Editing a minibinder against phosphopantetheine adenylyltransferase

The starting design is a helical minibinder of 72 residues that rests against phosphopantetheine adenylyltransferase from Mollicutes, an enzyme of coenzyme A biosynthesis. All structures and outcomes here are computed, and none has been measured.

Target sequence: MKRAIYPGSFDPFHEGHLNILLKASKLFDEVIIVITKNIAKNSNPDLKSRVDKIKLMTKDIKNVKIEINENQLTAEFAKNRDVQYVVRGIRDAQTLEYEIELNDGNKSLFKDLETVLFLSDNENRKISSSLLKEIEKYKNKEN

Starting binder sequence: MIDIREFMAKFYQGSEEEQEKAVRELIELARYAKEKGKKEELRAAEMILYEILADSDDDAEEIRDVLRELRQ

The two are predicted to dock like this:
Amino acid sequence: MKRAIYPGSFDPFHEGHLNILLKASKLFDEVIIVITKNIAKNSNPDLKSRVDKIKLMTKDIKNVKIEINENQLTAEFAKNRDVQYVVRGIRDAQTLEYEIELNDGNKSLFKDLETVLFLSDNENRKISSSLLKEIEKYKNKEN
Amino acid sequence: MIDIREFMAKFYQGSEEEQEKAVRELIELARYAKEKGKKEELRAAEMILYEILADSDDDAEEIRDVLRELRQ
């Protein structure tokens, strides 16, 4: 049985994440969506809302489950569950460089952990571009 | 010595301001570790920075630049 983790903050989970998850679900017997928990005492933690949105968007995918990562590195989380694959999406060449470094670090903690990179479909890369454009608007508006 | 699990637990529980401060302190510790040749401490800091980069939203450029600097 080949299981993979798909880690992220998923705040919020969106079509780009779903695109990568669908590719992973076709390759692995099970994919564990791993949500990084952010609990701030003075903010309204919305973990339930993130979980509910993922459940809604993935309800037709039968081999997916959701877990929470409260305090572990990705490789440690995978090792504790004996999961040998981590799924990530990649949108550009700059991201690939950092994925190589992350993979090196992960293998130093869990030698048998393999990173599987899926290329985002073109439409889903536009979602990321829109986010970056929005951030630039805020920065430029202050000048 | 960086306790990775302790760092990640505090980081995930922190406010946005507390997270930003923790990242800045981690970067300074990583630079110091590199300067002093503390290889294990540098590696631990890099692993945390890569994990934060992989999970981050919008301030990834600074972390990317620092990680590139540390590799030199």

In the binder's first helix, I4 and M8 lean on target L73, R5 forms a salt bridge with target E76, and Y12 lies against target T36, E70 and N71. In the third helix, M47 meets target L109, Y50 and L53 meet target Y98, E51 hydrogen-bonds to target T74, and D55 hydrogen-bonds to target S9 and T36. The fourth helix sets R64 against target Y98 and pairs R68 and R71 with target E97.

Each step edits the binder and compares the result with the baseline, the best design so far, which is initially the starting design.

Does the S15G variant gain or lose affinity relative to the baseline? Neither; predicted affinity is conserved. Binder S15 sits in a loop and only grazes target A40, so glycine removes little. The variant cannot be placed on the target with confidence, which leaves its contacts unknown. The edit is not kept.

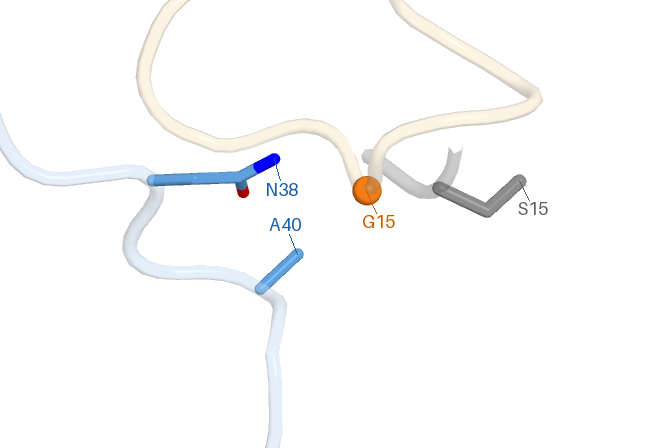
S15G near target N38 and A40, with the old side chain in gray, the new one in orange and target residues in blue. Dashes in these pictures mark polar contacts in a single prediction; the discussion ignores those that don't recur across predictions.

Should G14P/R68E be a priority when choosing binders to make? There is no particular reason; predicted binding is unchanged. Loop residue G14 brushes target N38 to A40, while R68 pairs with target E97, and neither replacement keeps a consistent contact. The binder settles differently, losing the hydrogen bonds from Y12 to target I39 and from Q19 to target N38, while D55 and D57 gain salt bridges to target R88 and R91. These changes may offset one another. The baseline stays.

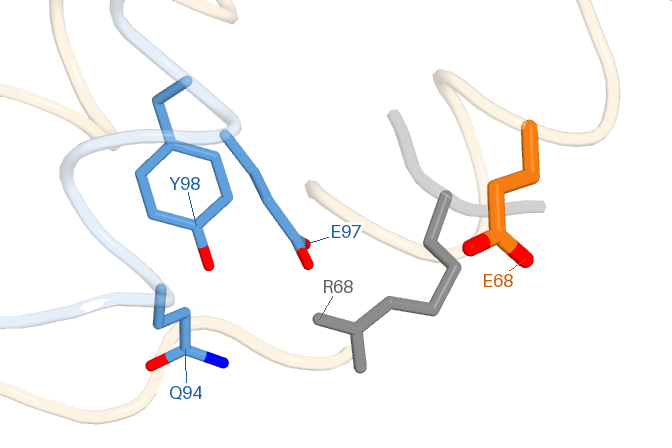
R68E with target Q94, E97 and Y98.

What effect does R68W have on affinity? The prediction shows no discernible effect. Tryptophan cannot reproduce the arginine's salt bridge with target E97, which hints that the bridge contributes little. The variant's placement is too uncertain to say what the ring does instead, and it is set aside.

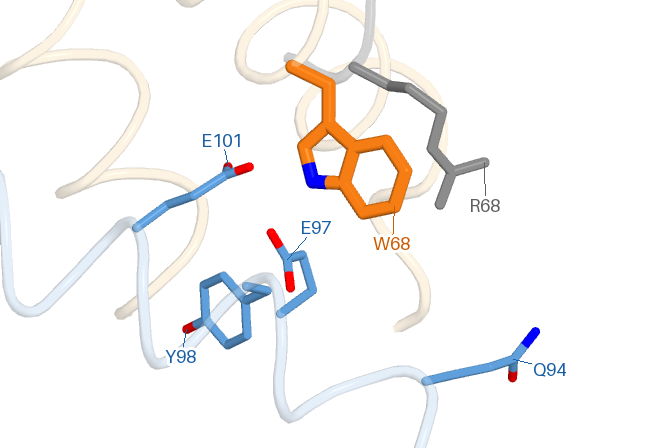
R68W with target Q94, E97, Y98 and E101.

Does Q13N/L67V/R68E bind less or more avidly than the baseline? Equally avidly, by prediction. Binder position 13 only skims the target loop around A40 with either amide, and valine at 67 gives up a faint touch on target Y98. Binder E68 now lies close to the like charge of target E97. That even this is tolerated suggests a peripheral site, where water can screen the charges. None of the edits is retained.

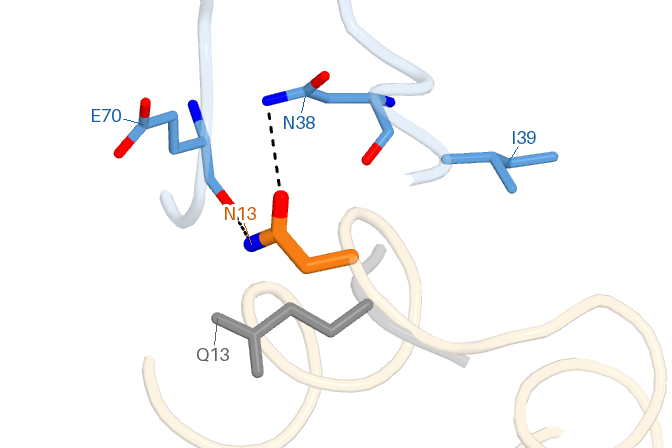
Q13N with target N38, I39 and E70.

Is affinity gained or lost with R71Q? Neither, according to the model. The neutral glutamine in the fourth helix drops the salt bridge to target E97 and just reaches target E101, and the binder moves somewhat on the target. This bridge also appears dispensable. The baseline keeps R71.

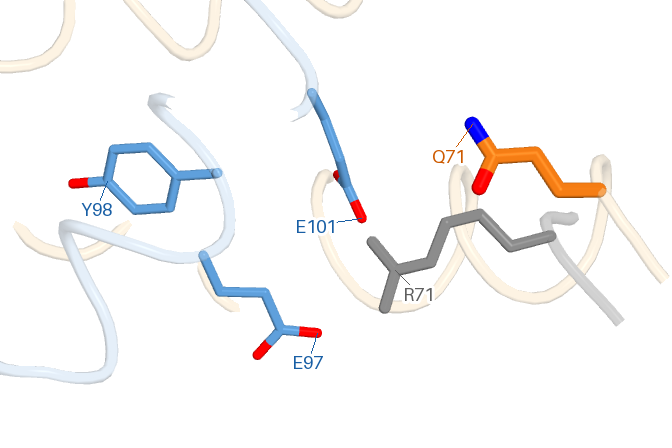
R71Q with target E97, Y98 and E101.

Does Y12R/D57F deserve priority? Not particularly; binding is expected to stay level. Arginine at 12 preserves the tyrosine's contact with target T36 and its backbone hydrogen bond to target I39, while exchanging target E70 and N71 for K37, N38 and a hydrogen bond to the backbone of Q72. Loop position 57 goes from grazing target S9 to resting a phenyl ring on target K41. The binder repositions and its Y50 leaves target Y98, so the new contacts may merely replace old ones. The pair is dropped.

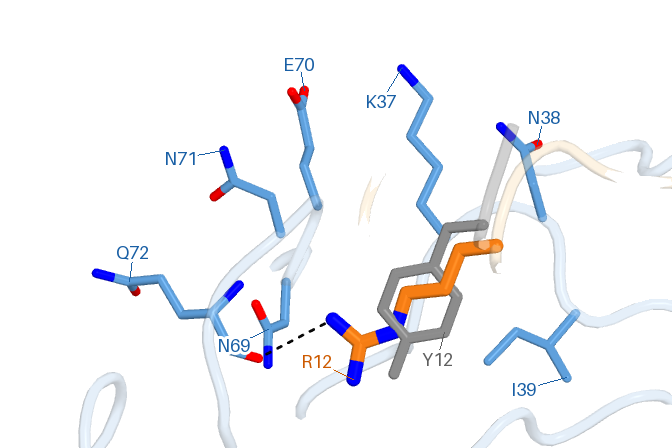
Y12R beside target K37 to I39 and N69 to Q72.

How does Q13S affect affinity? There is no discernible change in the prediction. Glutamine brushes target I39 and A40, and the shorter serine brushes only I39. Elsewhere, binder D55 lets go of target T36 and binder A54 meets target L102, among other exchanges. Position 13 seems to matter little among these polar side chains, and the baseline stands.

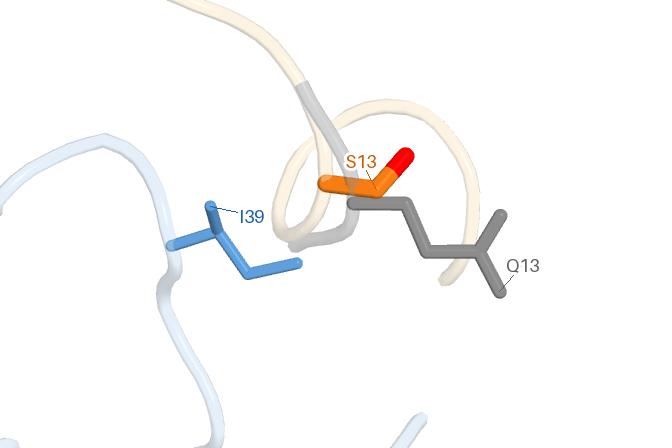
Q13S with target I39.

Does M8I/D55I bind less or more avidly than the baseline? Much more avidly, the model predicts. Isoleucine at 8 covers target L73, as methionine did. At 55, in the third helix, isoleucine stays against target T36 without the aspartate's hydrogen bond to it, and its backbone hydrogen-bonds to target S9. Binder A54 gains contact with target L102 and binder D58 pairs with target R91, though binder Y12 loses its backbone bond to target I39.

A plausible reading is that position 55 is sheltered enough to suit a hydrocarbon better than a carboxylate, which is costly to strip of water. Neither edit is tested alone, however, so the credit belongs to the pair. Both enter the baseline.

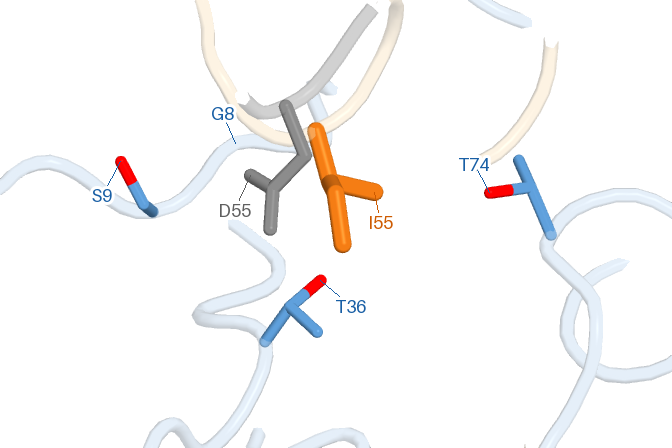
D55I with target G8, S9, T36 and T74.

Does the D58H variant gain or lose affinity? It loses predicted affinity. In the baseline, this loop aspartate forms a salt bridge with target R91, lies against target S128 and hydrogen-bonds to the backbone of target S129. Histidine lacks the negative charge and finds no lasting partner in this variant, which probably explains the decline. The baseline keeps D58.

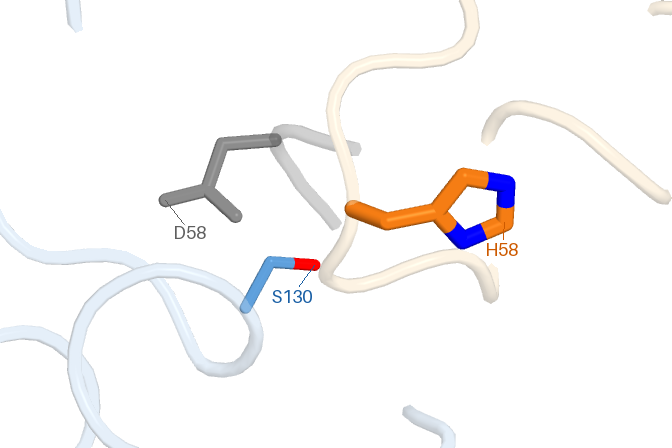
D58H near target S130, with the old binder laid onto the new pose.

Is S56N/R64K worth prioritizing? There is no special reason, since modelled binding holds steady. Asparagine at 56 loses the serine's slight contact with target S9. Lysine at 64 still lies against target Y98, as a long aliphatic stem can against a ring, though the hydrogen bond to that residue disappears. Binder I55 adds contact with target G8 and S9. The edits are not carried forward.

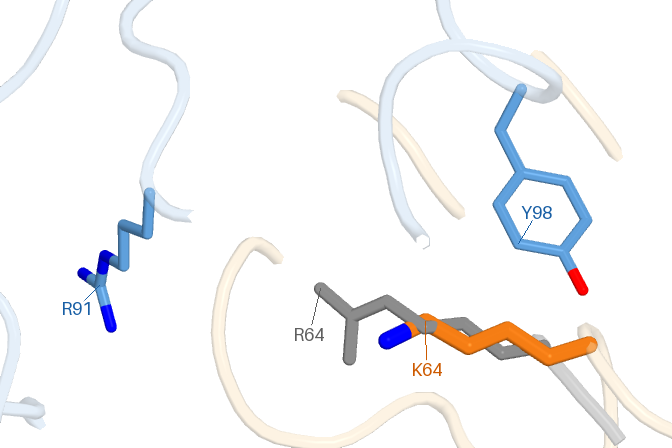
R64K with target R91 and Y98.

What does A9L/I55H/R64D do to affinity? Predicted affinity decreases sharply. The edits enlarge a small first-helix residue next to target N71, put a polar ring where isoleucine meets target S9 and T36, and place a short acid where arginine lies along target Y98. Any of these could do harm, but the model finds no reliable binding arrangement, so this step cannot apportion the loss. All are rejected.

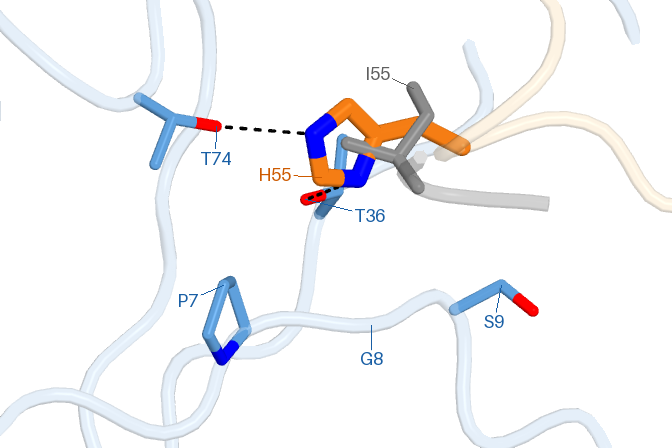
I55H with target P7, G8, S9, T36 and T74.

Does R71K bind less or more avidly than the baseline? The two are predicted to bind equally avidly. Lysine moves the salt bridge from target E97 to target E101, one turn along the same helix. One acidic partner seems about as useful as the other, and the baseline is unchanged.

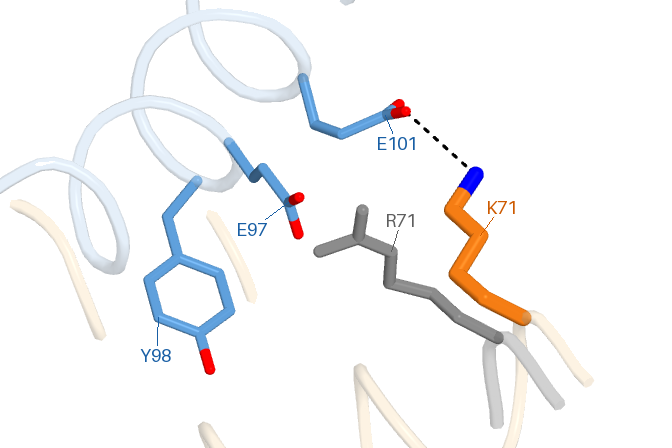
R71K with target E97, Y98 and E101.

Does A9L on its own gain or lose affinity? It loses a great deal of predicted affinity. Alanine scarcely reaches target N71, whereas leucine presses against it. Meanwhile binder I4 parts from target L73, R5 loses its close contact with target E76, and Y50 leaves target Y98. The larger side chain probably props the first helix away from the target. This edit could account for the earlier A9L/I55H/R64D loss, so that result says little about its companions. A9 stays.

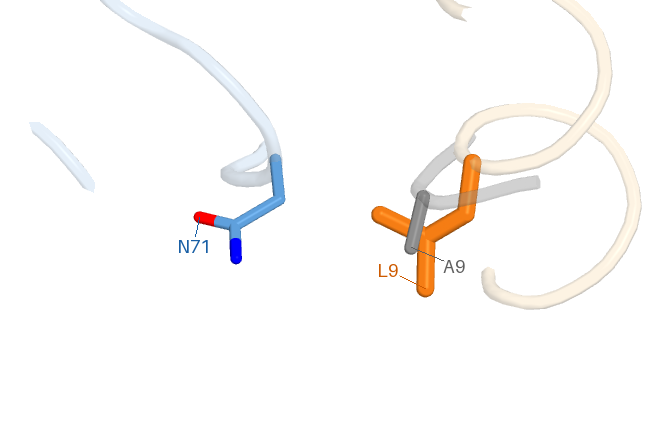
A9L with target N71.

Should R64K alone be given priority? Nothing argues for it; computed binding is unchanged. As before, lysine keeps the contact with target Y98 and gives up the hydrogen bond, suggesting that the bond adds little. The baseline remains as it is.

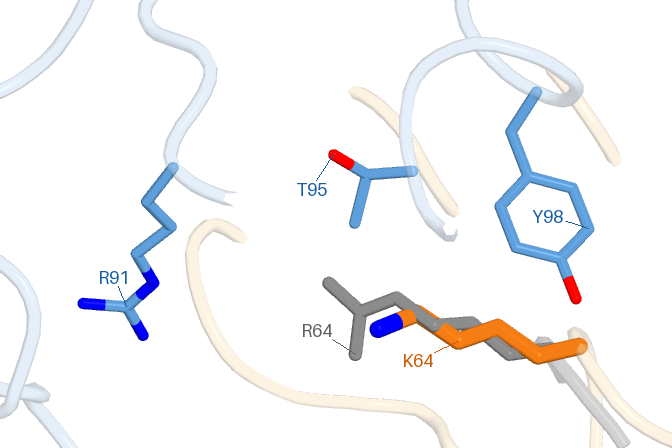
R64K with target R91, T95 and Y98.

What is the effect of D58H/R64K/R71K on affinity? Predicted affinity increases. Binder H58 leaves the aspartate's partners, target R91, S128 and S129, and settles against target T95, Y98 and E99, hydrogen-bonding to E99. Binder K64 stays on target Y98, and K71 pairs with target E101. Binder I8 also reaches target Q72 and I55 meets target G8 and S9, while R68 loses a hydrogen bond to target Y98.

Singly, the histidine is unfavorable and each lysine is neutral, so the benefit depends on combining edits. Perhaps the slimmer lysine at 64 leaves room for histidine beside target Y98, but no variant isolates that pairing. All three edits join the baseline.

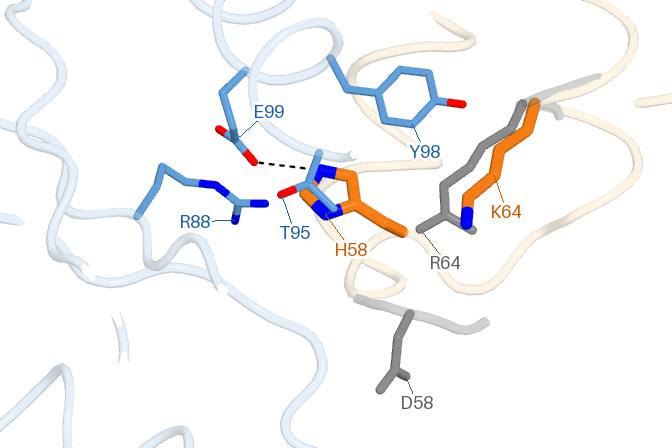
D58H and R64K with target R88, T95, Y98 and E99, with the old binder laid onto the new pose.

Does I8Y/M47R bind less or more avidly than the baseline? Far less avidly, in the prediction. Tyrosine at 8 keeps target L73 but trades target Q72 for I39 and N71, and binder Q13 loses a hydrogen bond to the backbone of target E70. Arginine at 47 stays by target G105 and hydrogen-bonds to target S108, but abandons the methionine's contact with target L109. Crowding under the first helix, a charge on a largely nonpolar patch, or both could be responsible. Neither edit is kept.

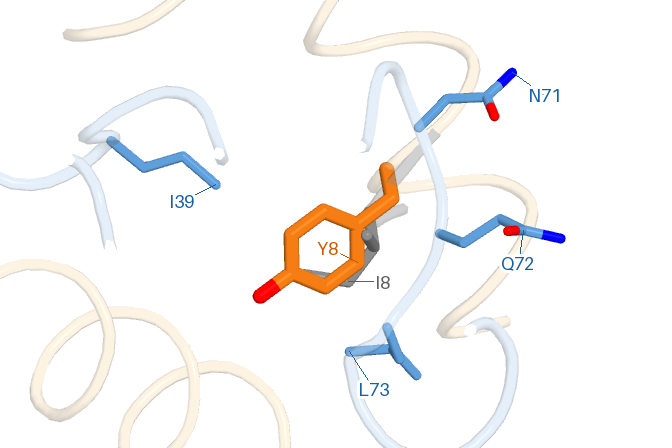
I8Y with target I39, N71, Q72 and L73.

Is affinity gained or lost with M47Y? It is predicted to be gained. Methionine in the third helix touches target G105 and L109. Tyrosine keeps these, extends to target L73, L102 and N106, and hydrogen-bonds to N106. A flat ring likely suits the space over a glycine flanked by leucines, with an amide nearby as a polar partner. That apparently outweighs losing binder A54's contact with target L102 and a hydrogen bond from I55 to target S9. The baseline takes Y47.

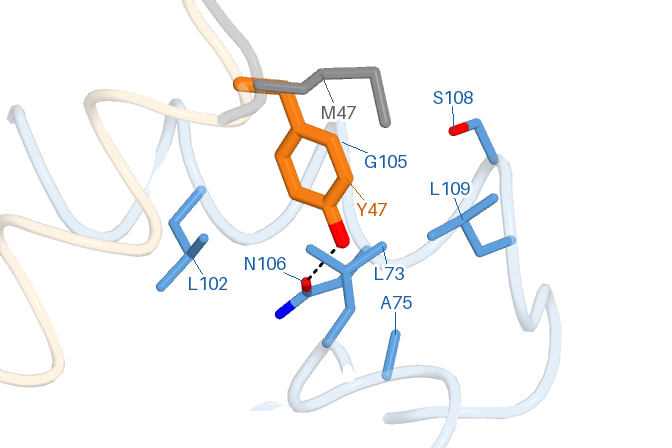
M47Y with target L73, L102, G105, N106 and L109.

Should R5S be prioritized? No, it should move down the list; predicted binding falls. Arginine lies along target E76 and forms a salt bridge with it, whereas the short, neutral serine makes no persistent contact. Binder Y12 and I52 pick up target K37 and I39, respectively, but apparently do not compensate. This salt bridge seems to help hold the first helix, and R5 is retained.

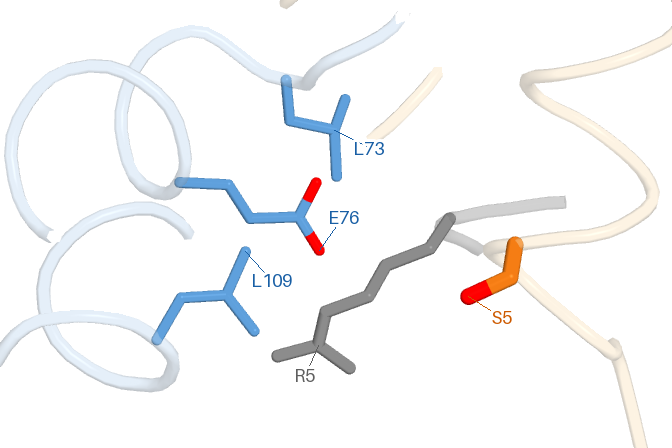
R5S with target L73, E76 and L109.

The best design overall carries M8I/M47Y/D55I/D58H/R64K/R71K. It is predicted to bind far better than the starting design, and its interface is modelled with confidence.

Final binder sequence: MIDIREFIAKFYQGSEEEQEKAVRELIELARYAKEKGKKEELRAAEYILYEILAISDHDAEEIKDVLRELKQ

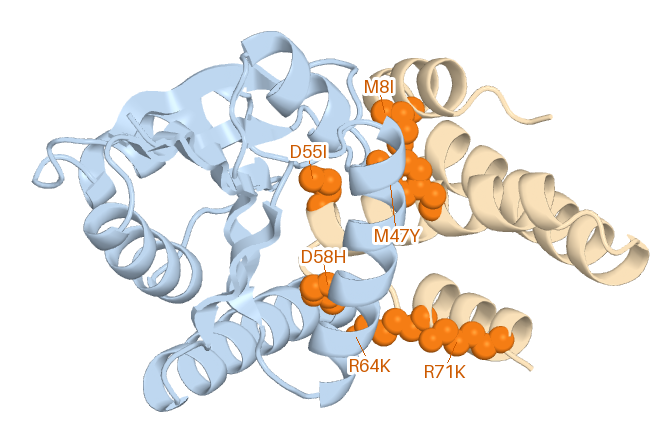
The whole final complex, with the target in pale blue, the binder in pale orange and the side chains that differ from the start as orange spheres.

For this target, the predictions favor nonpolar cover for target L73, supplied by binder I4, I8 and Y47, with the tyrosine also spanning target L102 to L109 and bonding to N106. They favor a long, positive side chain at binder position 5 opposite target E76, and a small one at position 9 beside target N71. Isoleucine at 55, favored together with I8, fits against target P7 to S9 and T36. Binder E51, never varied, keeps its hydrogen bonds to target T74. Target Y98 is surrounded by binder Y50, L53, H58 and K64, with histidine favored only in the company of the lysines at 64 and 71.

The predictions disfavor leucine at binder position 9, serine at 5, histidine at 58 on its own, and tyrosine at 8 combined with arginine at 47. They show little to gain from the edits tried at binder positions 13 to 15, or from preserving the salt bridges to target E97.